The target is a YdhG-like domain-containing protein from Bacillota.

Target sequence: MTPIEAYIANTPQAYQSQLIALQQTIATVLPEAQEQLKYQMPTFYWHENVIHFALFKHHFGLYPTPSAIETFHDQLITYKTSKGAIQFPLDQPLPLELITAITEFRRHEIIAKYDL

Starting minibinder sequence: GNLSGNGLTILELMEKYDEELNEIFSILDQIVKLLGLTEKEVAIKYEYYASSVDELKKILERVKKENQ

Modelled complex:
């Protein structure tokens, strides 16, 4: 059981399938990444922290770095965002295709930064 | 924040100060190392003690002094 699987197992059952889908979506894009918990926050690490997510009381949070949020600005208009986080409503399907694209962008940034 | 109890949980700090997330992790990792506690134990110990990254830095400096 990975640390993120253990995290998900302790969330309310109503959200577990969505969190599993989120985890698996990111993992498919980042097969080299190590799954970790950083202060109870699910984290994918590959040379550096690549992307985080968490379940909060009123939303799912995705933390793909400010550069990803700037790059995907036009596709994020309907979501609440900050400089480093995206909030997804709990009562809507997660936009897994968008999350895939954001994660691919982050993968490419890591490849470029570390000359991989 | 101050002594009035307007602090945040560690998760709330990470949510509010997401552009400084790596700095939050670095501060917390240092506290974990100095106190010899788990990450969960440190998160619980300092729940509601800081409302900003600067306040979390002040906590780290106090922990360093207490563990000299």
């Amino acid at each position: 059981m990975t640390p993120i699987e253990a995290y998900i197992a302790n969330t309310p059952q109503a959200y577990q399938s969505q969190l599993i889908a989120l985890q698996q979506t990111i993992a498919t894009v980042l097969p080299e990444a190590q799954e970790q918990l950083k202060y109870q926050m699910p984290t994918f690490y590959w040379h550096e922290n690549v992307i985080h997510f968490a379940l909060f009381k009123h939303h799912f949070g995705l933390y793909p770095t400010p550069s990803a949020i700037e790059t995907f600005h036009d596709q994020l208009i309907t979501y609440k965002t900050s400089k480093g986080a995206i909030q997804f409503p709990l009562d809507q399907p997660l936009p897994l295709e968008l999350i895939t694209a954001i994660t691919e962008f982050r993968r490419h940034e890591i490849i470029a930064k570390y000359d991989l | 924040g101050n002594l009035s109890g307007n602090g945040l949980t560690i998760l709330e700090l990470m949510e509010k100060y997401d552009e400084e997330l790596n700095e939050i992790f670095s501060i917390l990792d240092q506290i974990v190392k100095l106190l010899g506690l788990t990450e969960k134990e440190v998160a619980i110990k300092y729940e509601y003690y800081a409302s900003s990254v600067d306040e979390l830095k002040k906590i780290l400096e106090r922990v360093k002094k207490e563990n000299q």

All structures and outcomes here are computed rather than measured, with the effect of each swap inferred from how a prediction rates the interface.

Q: With the starting design as the reference, what does F25E, in the binder's second helix, do?

A: It is predicted to impair binding. F25 rests against the target's K38, Y39 and H52, whereas the glutamate variant cannot be placed on the target with confidence. A charged carboxylate is probably a poor substitute for a broad ring among these side chains, even with a lysine nearby.

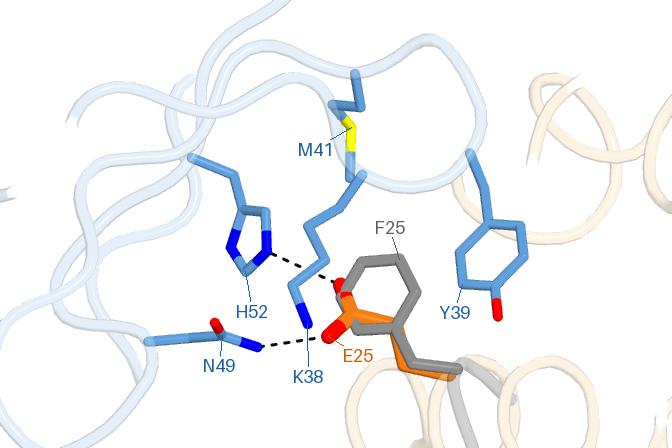
F25E, with the old side chain in gray, the new one in orange, and target residues including K38, Y39 and H52 in blue. The close-ups each come from a single predicted structure, whose polar contacts are dashed; some don't hold up in repeat predictions, and the text doesn't count them.

Q: How does E39L, in the third helix, fare?

A: Predicted affinity decreases. The binder's E39 lies against the target's Y39 and hydrogen-bonds to its backbone. A leucine side chain cannot make that bond, which may be why the variant has no reliable binding position.

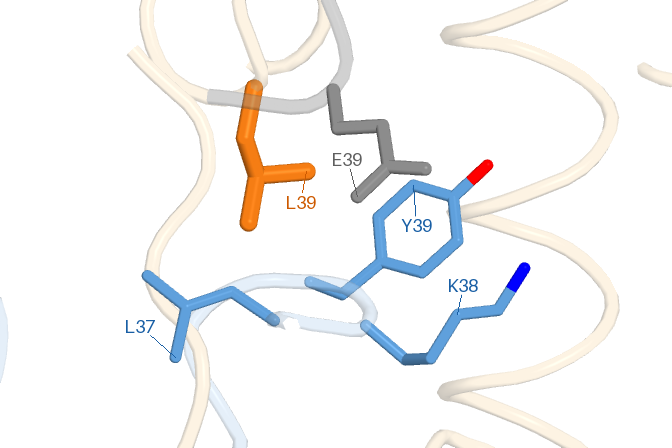
E39L laid onto the earlier design's pose, beside target L37, K38 and Y39.

Q: What about N22D, which turns an amide into an acid in the second helix?

A: The swap is computed to be favorable, and this variant becomes the reference. Both asparagine and aspartate hydrogen-bond to the target's N49, so the contacts alone do not explain the gain. The charged group may be a stronger acceptor, or may suit the start of a helix.

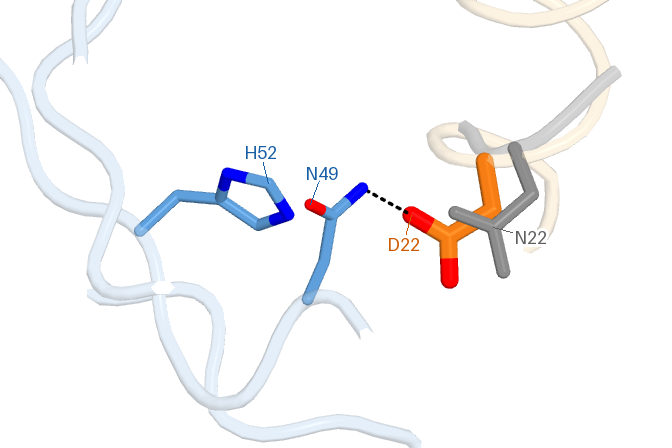
N22D beside target N49 and H52.

Q: With D22 carried forward, what follows from L21M next door?

A: It is predicted to impair binding. L21 sits against the target's H52 and Y63. Methionine keeps Y63 but trades H52 for target M41, and the bond from binder D22 to target N49 disappears. Branched leucine seems to fit here better than a longer, more flexible chain.

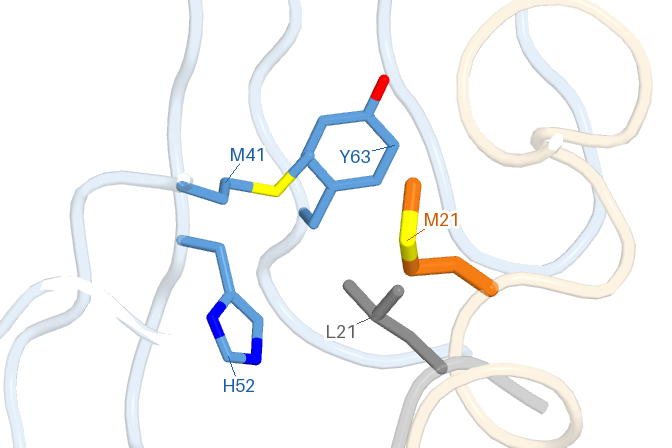
L21M among target M41, H52 and Y63.

Q: What does E39L do now that the binder carries D22?

A: Predicted affinity decreases sharply. Leucine again removes the group that bonds to the backbone of target Y39, and again no dependable complex emerges. The gain at binder position 22 apparently cannot make up for it.

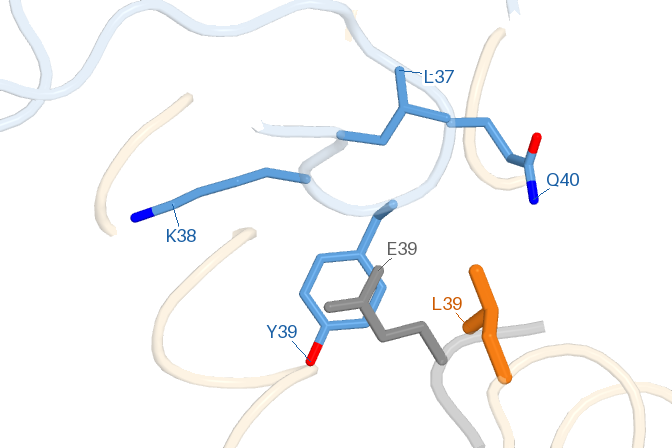
E39L with target L37, K38, Y39 and Q40.

Q: Suppose that position takes an aromatic ring, with E39F?

A: This is computed to be strongly unfavorable. Phenylalanine could in principle stack on target Y39, but it cannot reproduce glutamate's hydrogen bond, and the binder's placement becomes uncertain. More nonpolar surface does not appear to replace the polar contact.

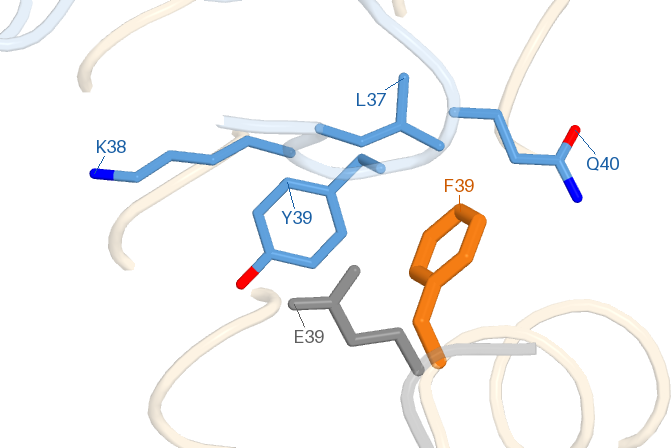
E39F near target residues L37 through Q40.

Q: What happens when D29G removes a side chain from the second helix?

A: Predicted affinity decreases. D29 forms a salt bridge with target K38 and hydrogen-bonds to target Y39 through both side chain and backbone, while glycine only grazes Y39. Binder E39 picks up a salt bridge to K38, but binder D18 loses its hold on target G84, and binder L21 leaves target H52. The cost thus seems to spread well beyond the swapped residue.

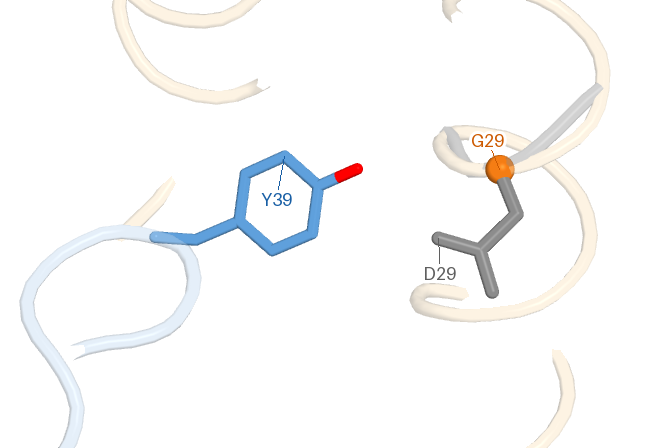
D29G beside target Y39, with the old binder laid onto the new pose.

Q: And L28F, one residue earlier in that helix?

A: Predicted affinity is about unchanged, so the reference stays. Like leucine, phenylalanine leans on target Y39, though the backbone hydrogen bond to it is lost. The binder shifts: its I10 meets target Y39 and Q40, and its L11 meets Q40, while its D18 gives up contact with target Y63 and bonds to S82 and G84. These gains and losses plausibly cancel.

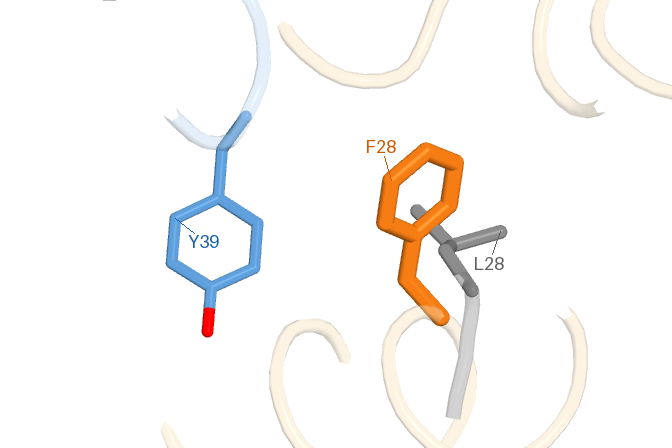
L28F next to target Y39.

Q: How does a polar ring do in the third helix, with E39H?

A: It is predicted to impair binding. Histidine lies against target K38 and Y39 but lacks glutamate's bond to the Y39 backbone. The penalty is smaller than for leucine or phenylalanine on this reference, perhaps because a polar side chain is better tolerated beside that backbone.

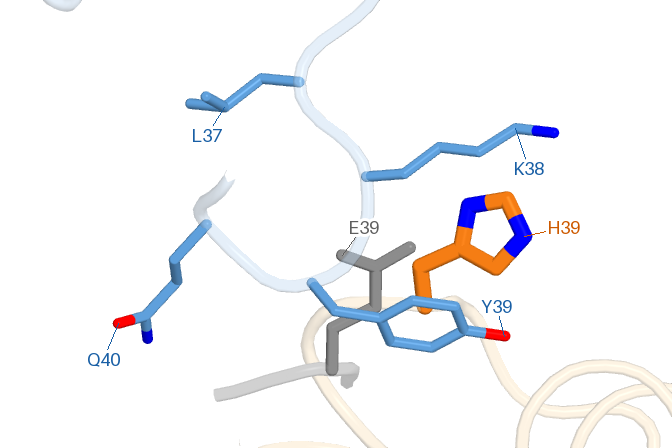
E39H alongside target L37, K38, Y39 and Q40.

Q: What of E39V, which puts a small, branched residue there?

A: The swap is predicted to impair binding severely, and it leaves no trustworthy model of the complex. Valine has neither the reach nor the acceptor atoms to bond to the backbone of target Y39 as glutamate does. It also tends to sit poorly in helices, which may add to the cost.

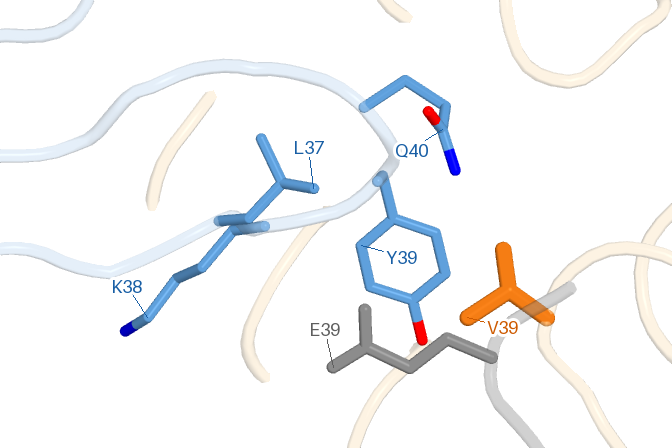
E39V with the target stretch from L37 to Q40.

Q: Does it matter if V32M lengthens a nonpolar side chain in the second helix?

A: Yes, it is computed to be unfavorable. V32 nestles against target Y39, whereas methionine, although larger, makes only glancing contact. The compact shape probably matters here, since extra length helps only if it points toward the target.

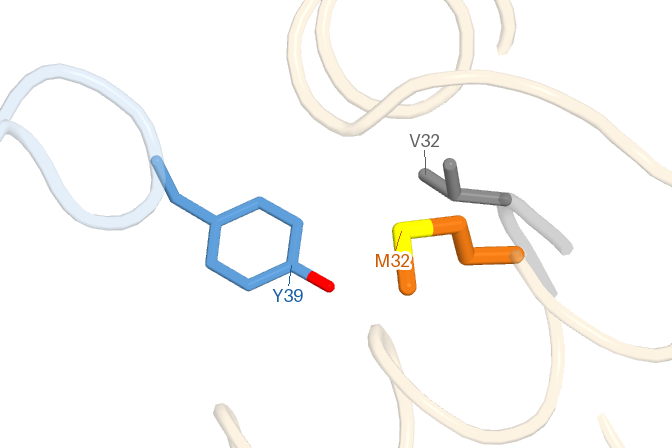
V32M beside target Y39.

Q: Over in the first helix, what is the effect of M14W?

A: Predicted affinity decreases. In the reference, M14 only brushes target Y39 and M41. Tryptophan presses on both, and binder F25 also reaches M41. However, binder D18 loses its packing and hydrogen bond with target G84, and binder D22 its bond to target N49. The bulky ring may buy local contact at the expense of the fit elsewhere.

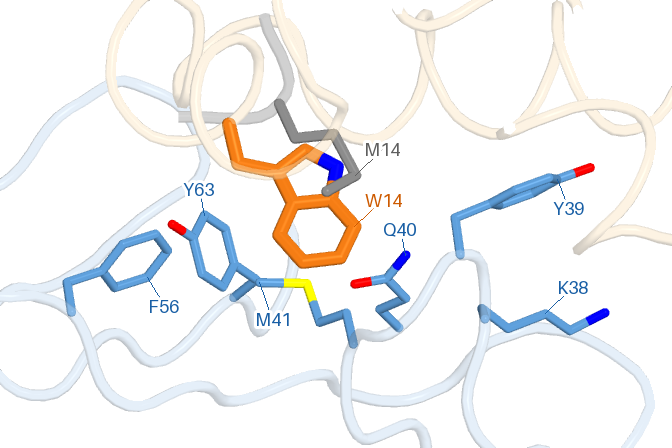
M14W among target residues including Y39, M41, F56 and Y63.

Q: Back in the second helix, how does D29S compare with the reference?

A: It is computed to be highly unfavorable, with no convincing placement of the binder. Serine can hydrogen-bond, but it lacks aspartate's charge for target K38 and may be too short to reach target Y39. The contacts do not explain why it costs more than glycine.

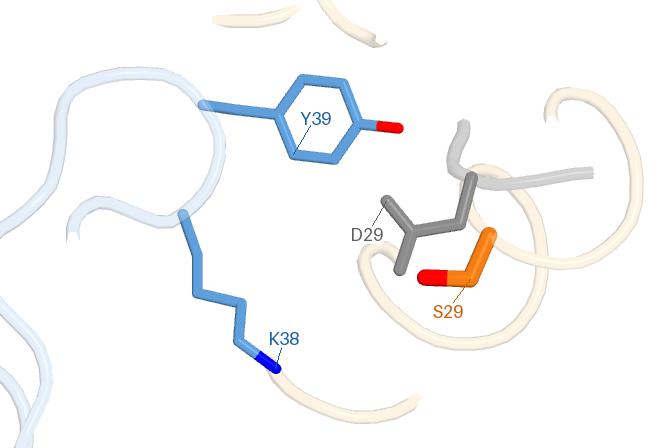
D29S with target K38 and Y39.

Q: And a large side chain at the same site, D29F?

A: Predicted affinity decreases steeply, and the bound arrangement is again uncertain. The phenylalanine side chain offers neither a salt bridge to target K38 nor a hydrogen bond to target Y39. Together with glycine and serine, it suggests that this position depends on the carboxylate.

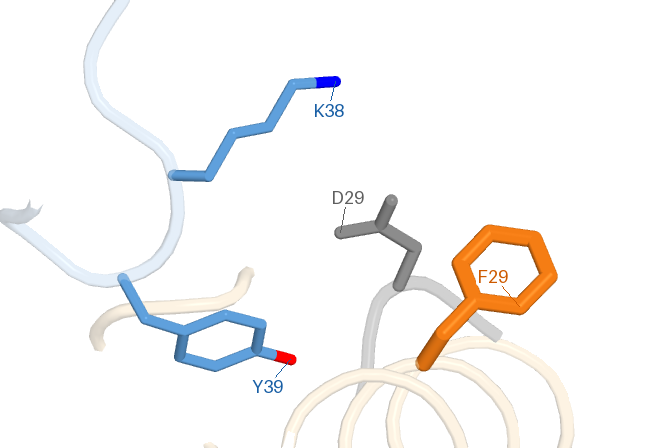
D29F near target K38 and Y39.

Q: What comes of D22T, near the start of that helix?

A: It is predicted to impair binding. Aspartate bonds to target N49, while threonine finds no lasting partner on the target. Binder D18 also lets go of target G84, and binder L21 of target H52, so position 22 may influence how its neighbors are seated.

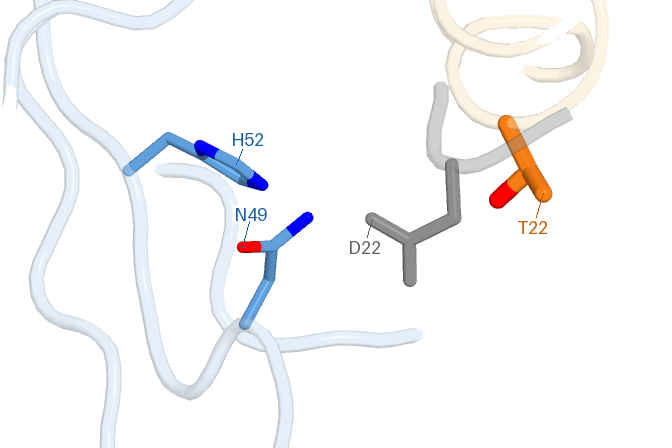
D22T beside target N49 and H52.

Q: What if E15A trims a glutamate in the first helix?

A: The swap is computed to be roughly neutral and is not carried forward. E15 rests on target F56, whereas alanine merely skims F56 and Y63. Meanwhile, binder D18 gains a bond to the backbone of target A85, and binder E39 a salt bridge to target K38. Either these compensate, or the F56 contact contributes little.

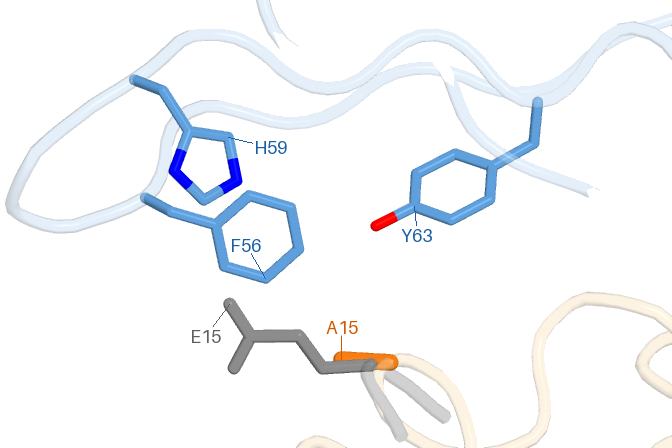
E15A with target F56, H59 and Y63.

Q: How about placing a glutamate one position earlier, with M14E?

A: This is predicted to impair binding greatly, and the variant has no well-defined position on the target. Although M14 touches target Y39 and M41 only lightly, a charge beside those largely nonpolar side chains is probably costly. A light contact does not mean that any residue will do.

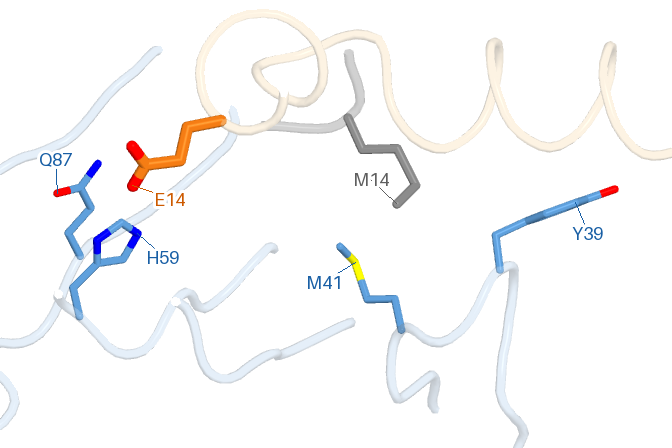
M14E laid onto the earlier design's pose, with target Y39, M41, H59 and Q87.

Q: What does A43M do in the third helix?

A: Predicted affinity increases, and the variant with D22 and M43 becomes the reference. Alanine has no consistent contact with the target, while methionine reaches its Y39 and Q40. Binder L21 also gains target M41, and binder E39 forms a salt bridge with target K38. These additions apparently outweigh the loss of binder D18's contacts with target G84 and of binder D22's bond to target N49.

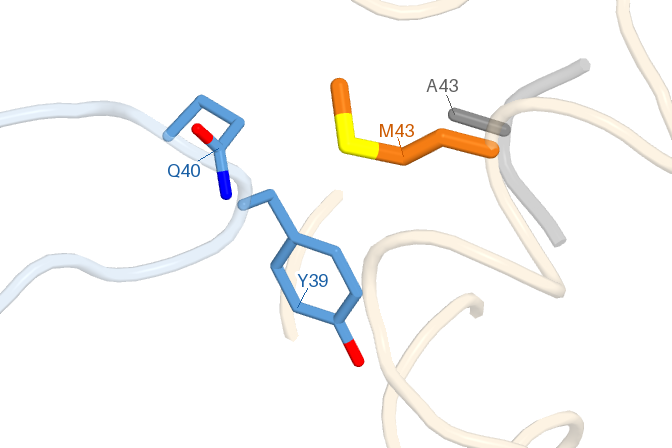
A43M beside target Y39 and Q40.

Q: On that reference, what results from E19G, in the loop between the first and second helices?

A: It is predicted to improve binding greatly, and the swap is kept. E19 lies against target K83. Glycine gives that up and hydrogen-bonds through its backbone to target S82, while binder D18 gains a bond to target Q87. Glycine allows backbone angles that other residues disfavor, which may let the loop settle more closely onto the target.

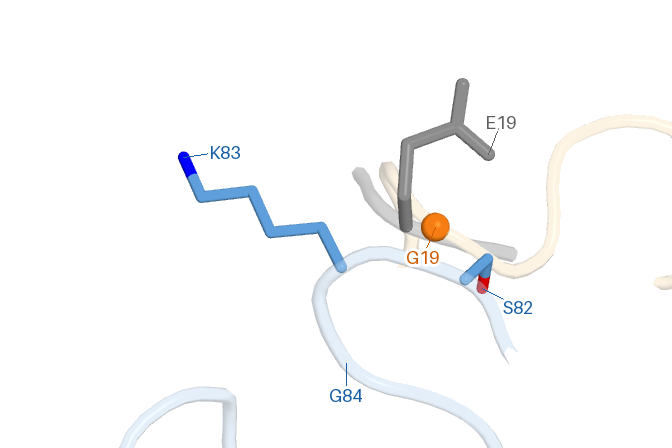
E19G with target S82, K83 and G84.

The best design overall carries N22D, A43M and E19G, and its predicted affinity is far higher than that of the start.

Its sequence: GNLSGNGLTILELMEKYDGELDEIFSILDQIVKLLGLTEKEVMIKYEYYASSVDELKKILERVKKENQ

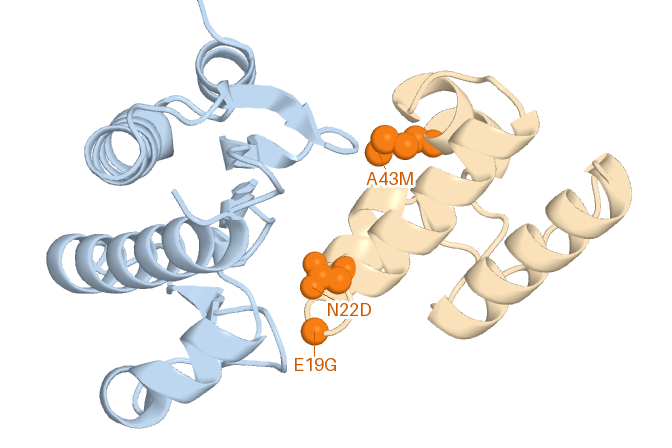
The whole final complex, with the target in pale blue, the binder in pale orange, and side chains that differ from the start as orange spheres.

The predictions favor a binder that surrounds the target's Y39 with nonpolar side chains and secures it with polar bonds. The binder's M14, F25, L28, V32 and M43 supply the packing, and its D29 and E39 each pair with target K38 and hydrogen-bond to Y39. Both positions appear to need their acids, since every replacement tried lowers predicted affinity.

Along the rest of the interface, the predictions favor leucine at binder position 21, against target M41, H52 and Y63, and a loop in which D18 bonds to target S82 and Q87 while G19 offers its backbone to S82. Aspartate is the preferred residue of those tried at binder position 22, although its bond to target N49 is absent from the final model. Binder position 15 tolerates alanine, and position 28 phenylalanine.

The swaps to avoid, by these predictions, are those that remove the acids at binder positions 29 and 39, put an acid at 14 or 25, or place longer or bulkier side chains at 14, 21 and 32. Added nonpolar bulk is favored at position 43, where it reaches target surface that alanine leaves untouched.